The surface covered by the binder ran across a set of strands and onto an adjacent helix in the PH domain of Sin1, a subunit of target of rapamycin complex 2 from Schizosaccharomyces pombe. It mixed aromatic and aliphatic side chains with several glutamates. The binder was a 68-residue minibinder of three helices.

Target sequence: TYQEFLVWKRQPVSFMGRHERLLAIDGEYVHIMPSESKNIFETPKTSSIHAGSIILCKQSKKSPCNFKMIVSKNRETKRYDFEVLSALEAAIIVSRIRALMN

Starting binder sequence: NIQRIGVFITRKLYRRGNKSIAKDFNVLFLLYQQEEDETKKRRILIEIIAYIRRHSDAISDILIELLQ

A model of the two together, with the target as the first chain:
Amino acid sequence: TYQEFLVWKRQPVSFMGRHERLLAIDGEYVHIMPSESKNIFETPKTSSIHAGSIILCKQSKKSPCNFKMIVSKNRETKRYDFEVLSALEAAIIVSRIRALMN
Amino acid sequence: NIQRIGVFITRKLYRRGNKSIAKDFNVLFLLYQQEEDETKKRRILIEIIAYIRRHSDAISDILIELLQ
């Protein structure tokens, strides 16, 4: 079932802040899309991540509005750190992504 | 489409500085989407409508924009 969530993508070691994104989950992919960004110096792009390439998706116990997703593709790993408005939303997203990983 | 409506309102509330209202509204909307029992689903909708009325000063302009 297709569902969209408002998320903020955190930077790993950055004073660049966080970037507002739409995270969409369909039956096979997690899509990370711009949220009509006003940041014209950044090329807006959609990242479509097949669930089979996701090796970890976990809600933070220390900061329950945060979750991470680790993707393995072409011998490389990429880590995404997201923040949402509530712990409930983070739990729902993680549950949905984990269901797709199986 | 109901999920697009929820995200639209939440985003507008957040961007306008109404972050606490955005969080509360988003939680109510998520509970509505997760609920499978039609009687409980209708009760959550009534709570969403009541919340919108209580915060009409923050939400009414967003609803007008959505209808256009």

All structures and binding outcomes described here were predicted by computation, and none was measured experimentally. Each mutant was built on, and compared with, the best design at that point, termed the reference.

## Mutant 1: positions 7, 14, 15 and 27

The first mutant carried V7->K + Y14->F + R15->Y + V27->W. In the starting binder, V7 lay against target E4, while Y14 rested on target W8 and L85 and hydrogen-bonded to R18. Binder R15 formed a salt bridge with target E20 and a hydrogen bond with S35, and binder V27 grazed target S86 and L88. The mutant's affinity was estimated to be far lower than that of the reference. No reliable complex emerged, so the lost salt bridge was only one plausible cause.

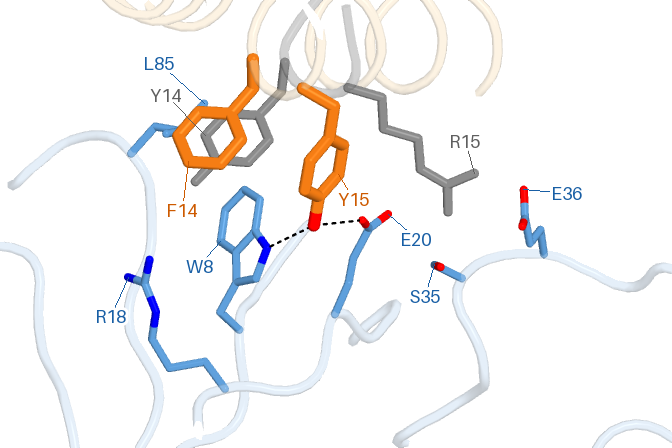
Binder R15->Y + Y14->F, with old side chains in gray, new ones in orange, and target residues including W8, R18, E20 and L85 in blue. The close-ups each come from a single predicted structure, whose polar contacts are dashed; the discussion ignores those that don't recur across predictions.

## Mutant 2: positions 3, 7, 23 and 59

Q3->R + V7->Y + K23->Q + I59->F replaced the valine on target E4, a glutamine brushing target Y2 and Q3, a lysine brushing target L85 and S86, and an isoleucine outside the interface. Where these mutations were made, predicted affinity fell steeply. The binder could not be placed with confidence; tyrosine may have been too bulky for position 7, but its effect was not isolated.

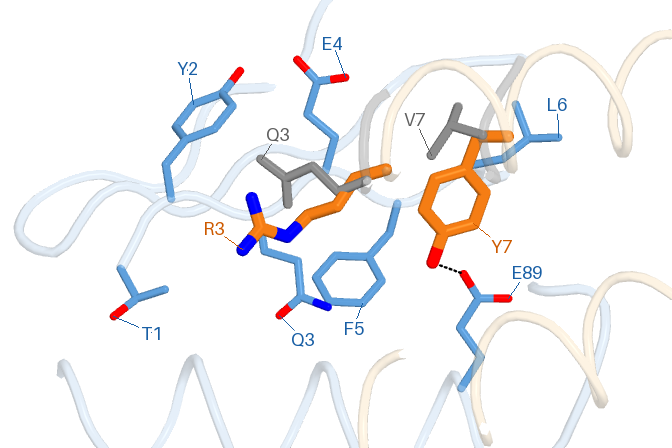
Binder V7->Y + Q3->R beside target T1 to L6 and E89.

## Mutant 3: positions 14, 15 and 26

Y14->E + R15->N + N26->R altered the binder's partners for target W8 and E20, along with N26, which met target L85 and hydrogen-bonded to E89. In the modelled complex, this was a strongly affinity-reducing change. Binder E14 and R26 formed salt bridges with target R18 and E89 respectively, but N15 scarcely reached target E20, and binder L30 and L31 lost their packing against target I92 and L88. The new charge pairs apparently could not offset these losses.

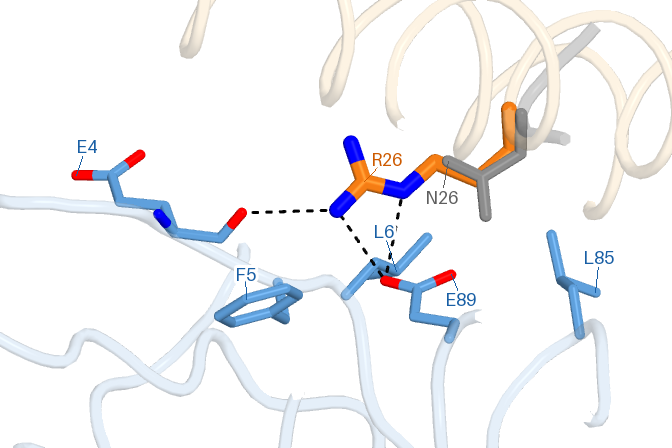
Binder N26->R among target E4, F5, L6, L85 and E89.

## Mutant 4: positions 14 and 42

Y14->K + R42->A exchanged the tyrosine on target W8 and L85 and a helix 3 arginine without stable target contact. The binder was predicted to hold the target much less firmly. No dependable pose was found, perhaps because lysine removed an aromatic ring and brought positive charge near target R18.

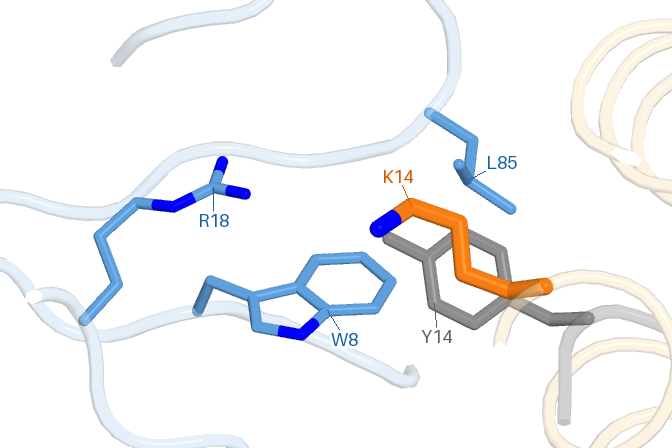
Binder Y14->K with target W8, R18 and L85.

## Mutant 5: positions 33 and 34

Q33->S + Q34->N shortened two glutamines on binder helix 2, the first skimming target Q3 and the second lying on target I92. This mutant was expected to associate about as readily as the reference, and was not adopted. Both contacts survived, suggesting that smaller polar residues sufficed. Elsewhere, binder R4 gained a hydrogen bond to target Y2, while binder L31 lost its packing against target L88.

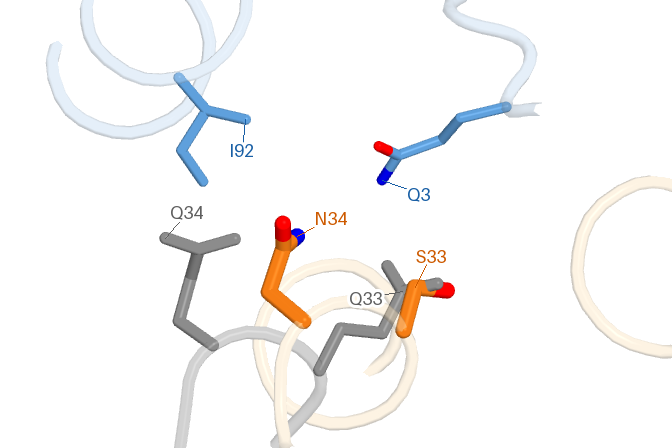
Binder Q34->N + Q33->S next to target Q3 and I92.

## Mutant 6: positions 3, 22, 27 and 31

Q3->T + A22->W + V27->I + L31->M changed the leucine resting on target L88. Binder Q3 had only grazed target Y2 and Q3, and binder A22 and V27 the target patch of L85, S86 and L88. Affinity was estimated to be far below that of the reference. Without a trustworthy pose, the contacts could not explain the loss.

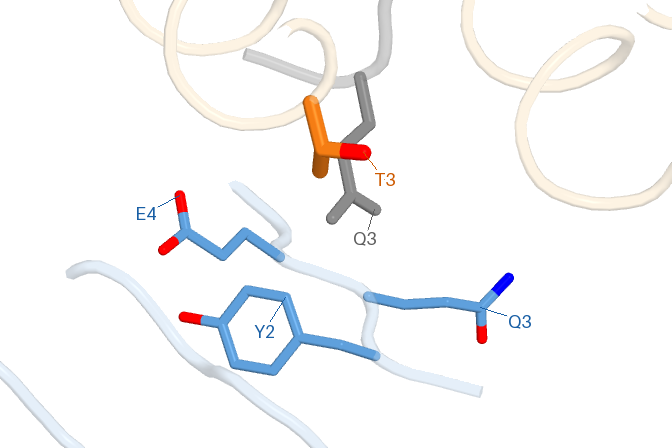
Binder Q3->T alongside target Y2, Q3 and E4.

## Mutant 7: positions 14, 20, 26 and 33

Y14->H + S20->E + N26->Q + Q33->L replaced the binder's partners for target W8 and E89, a serine outside the interface, and the glutamine near target Q3. With these mutations, computed affinity declined. Binder H14 kept target W8 but not L85 or R18, and binder Q26 hydrogen-bonded to target S86 and E89 but left L85. Binder V7 also lost target E4. The longer amide at position 26 may have shifted the fit, although no single mutation could be blamed.

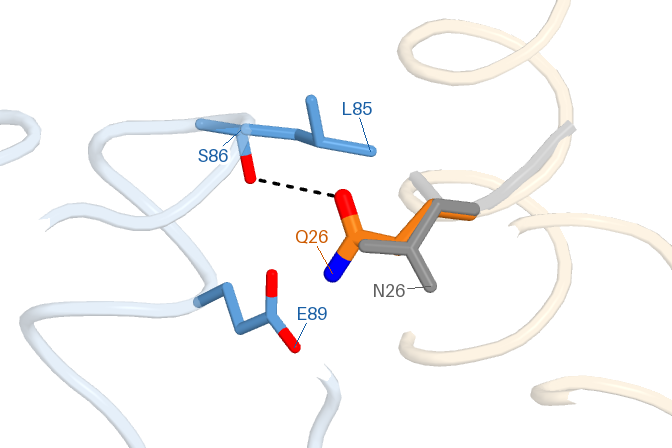
Binder N26->Q with target L85, S86 and E89.

## Mutant 8: positions 3 and 34

Q3->R + Q34->S changed the glutamine bordering target Y2 and Q3 and the one on target I92. The pair was predicted to be a strongly affinity-reducing change, and it gave no credible complex. Because mutant 2 shared Q3->R, suspicion fell on the arginine, though serine may also have been too short to reach target I92.

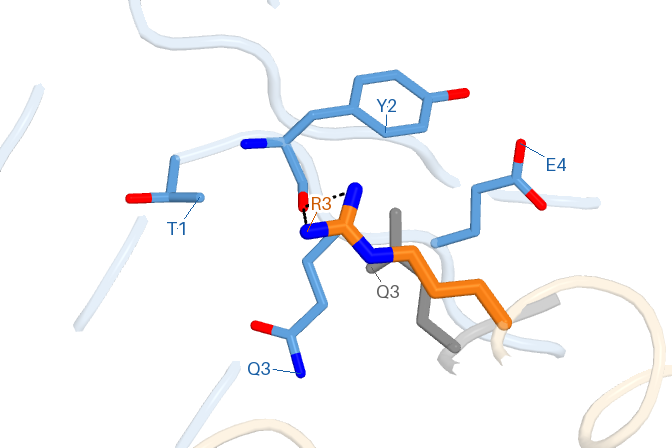
Binder Q3->R near target T1, Y2, Q3 and E4.

## Mutant 9: positions 14, 22 and 33

Y14->I + A22->D + Q33->Y replaced the ring on target W8 and two residues lightly touching target L85 and Q3. The modelled binder held the target far less firmly, so the starting design remained the reference. The pose was uncertain. A branched side chain may have suited target W8 poorly, or aspartate may have been unfavorable beside the target's nonpolar L85.

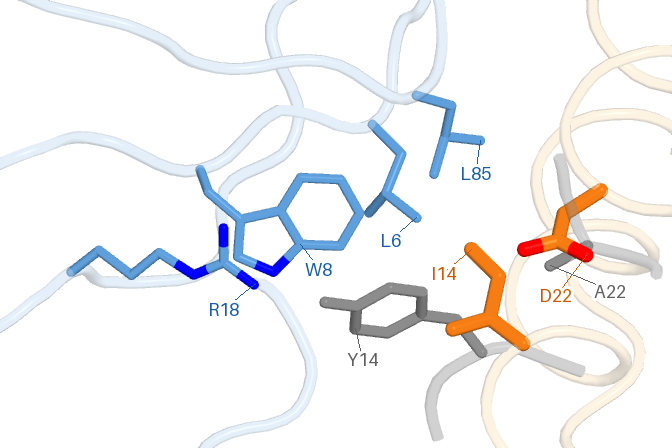
Binder Y14->I + A22->D with target L6, W8, R18 and L85.

## Mutant 10: positions 7 and 34

V7->I + Q34->M altered the binder residues lying on target E4 and I92. The mutant was predicted to associate more readily, and became the reference. Binder I7 reached target F5 and L22 as well as E4, while M34 stayed on target I92. Binder K23 settled against target L85, and binder R11 left target L6. Isoleucine's extra carbon probably filled space over the strands, although the mutations were not tested separately.

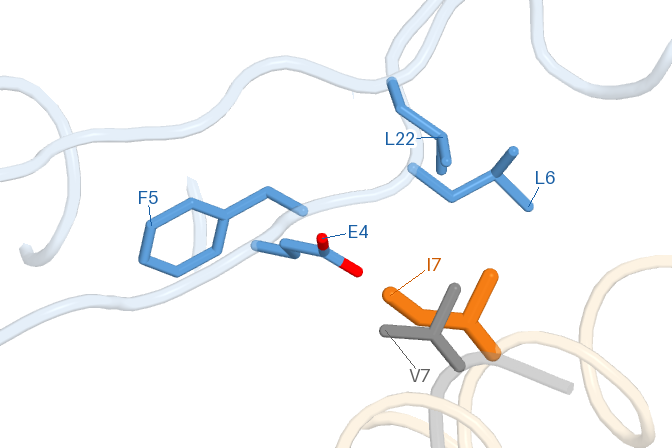
Binder V7->I with target E4, F5, L6 and L22.

## Mutant 11: positions 4, 7, 11 and 26

R4->H + I7->W + R11->D + N26->I replaced the new isoleucine, the asparagine bonded to target E89, and two arginines. Binder R4 had formed a salt bridge with target E4, and R11 had contacted target E20 and the S35 backbone. Estimated affinity was far lower than that of the reference, and the binder's placement was unreliable. Losing positive charge opposite an acidic surface was a likely cause, as was crowding by tryptophan.

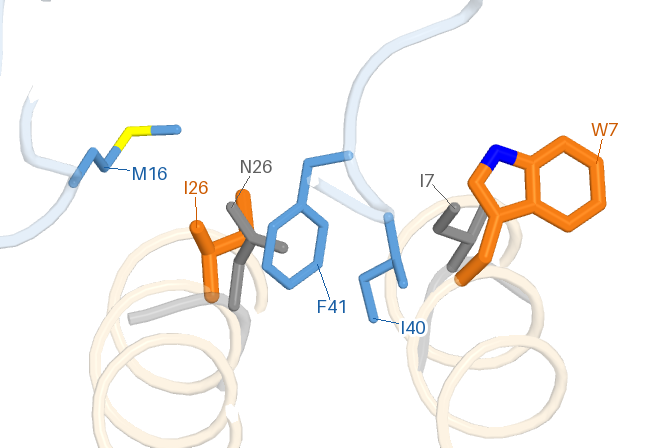
Binder I7->W + N26->I with target M16, I40 and F41, the reference binder superimposed on the mutant's pose.

## Mutant 12: positions 14, 33, 46 and 61

Y14->H + Q33->L + I46->A + D61->S changed the tyrosine contacting target W8, R18 and L85, the glutamine near target Q3, and two helix 3 residues off the interface. Predicted affinity climbed, and all four mutations were carried forward. Binder H14 retained only target W8, L33 made no lasting contact, and I7 lost target F5, so the contacts did not explain the gain. Y14->H + Q33->L had also appeared in mutant 7, which suggested that the surrounding sequence decided the outcome.

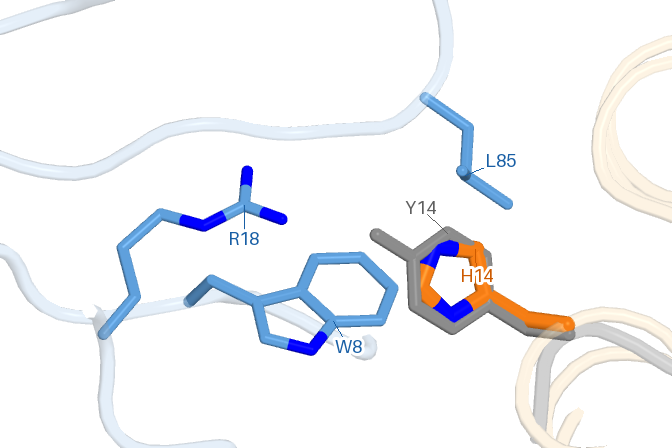
Binder Y14->H beside target W8, R18 and L85.

## Mutant 13: positions 34, 36 and 53

M34->Q + E36->T + R53->K reverted the methionine on target I92 and changed two binder residues lacking stable target contact, in a loop and in helix 3. The binder was predicted to hold the target slightly more firmly, and became the reference. Binder Q34 still lay on target I92, leaving the small gain unexplained. The reversion hinted that mutant 10 had owed more to isoleucine than to methionine.

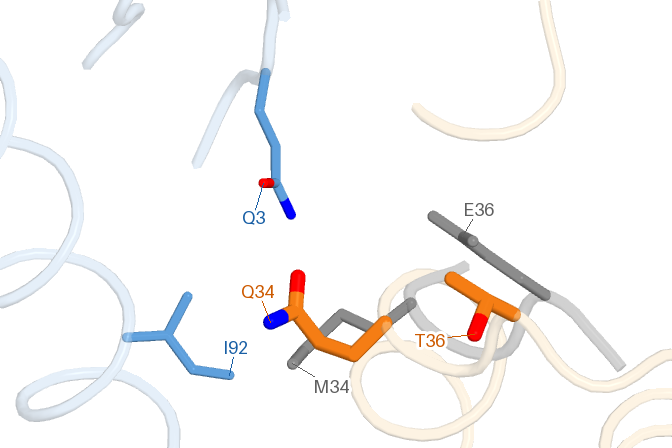
Binder M34->Q + E36->T with target Q3 and I92.

## Mutant 14: positions 39, 42, 43 and 59

T39->K + R42->A + R43->E + I59->F affected only binder helix 3 residues without persistent target contact. The mutant was expected to associate about as readily as the reference, and was not kept. The salt bridge to target E36 passed from binder R11 to R15, binder N26 lost its hydrogen bond to target E89, and binder K19 approached the like-charged target R18. These shifts apparently had little net effect.

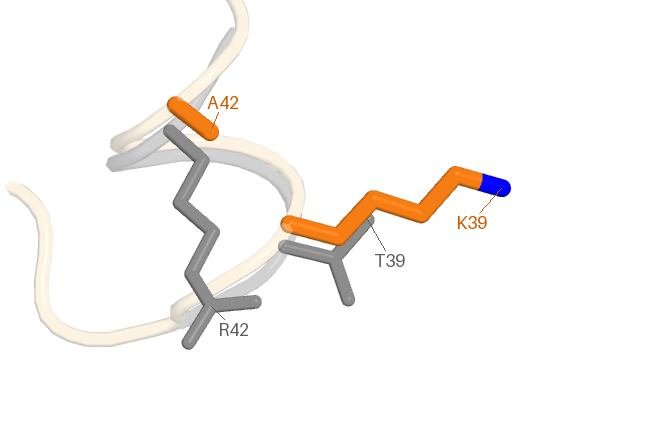
Binder T39->K + R42->A, with no target residue near enough to be drawn.

## The resulting design and its interface

Mutant 13 was the best design overall, with a confidently modelled interface and predicted binding far better than at the start. It carried V7->I + Y14->H + Q33->L + E36->T + I46->A + R53->K + D61->S.

Final binder sequence: NIQRIGIFITRKLHRRGNKSIAKDFNVLFLLYLQETDETKKRRILAEIIAYIKRHSDAISSILIELLQ

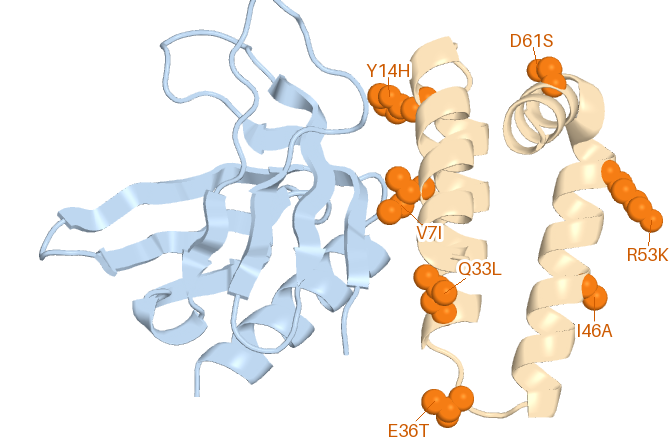
The whole final complex, with the target in pale blue, the binder in pale orange, and side chains differing from the start as orange spheres.

On binder helix 1, the predictions favored arginines at positions 4, 11 and 15, paired with target E4, E36 and E20 respectively. They also favored glutamine at 3 to bond with the target backbone, a medium aliphatic residue at 7 against target E4 and L22, and histidine or tyrosine at 14 on target W8. On helix 2, they favored lysine at 23 over target L85 and S86, asparagine at 26 bonded to target E89, and leucines at 30 and 31 on target F5 and L88. Position 34 covered target I92 with glutamine, asparagine or methionine, while helix 3 tolerated varied substitutions.

Because mutations always came in groups, the features to avoid remained inferences. The predictions disfavored designs with arginine at binder position 3, a charged or aromatic residue at 7, a side chain without a ring at 14, a replacement for N26, or fewer arginines facing the target's glutamates.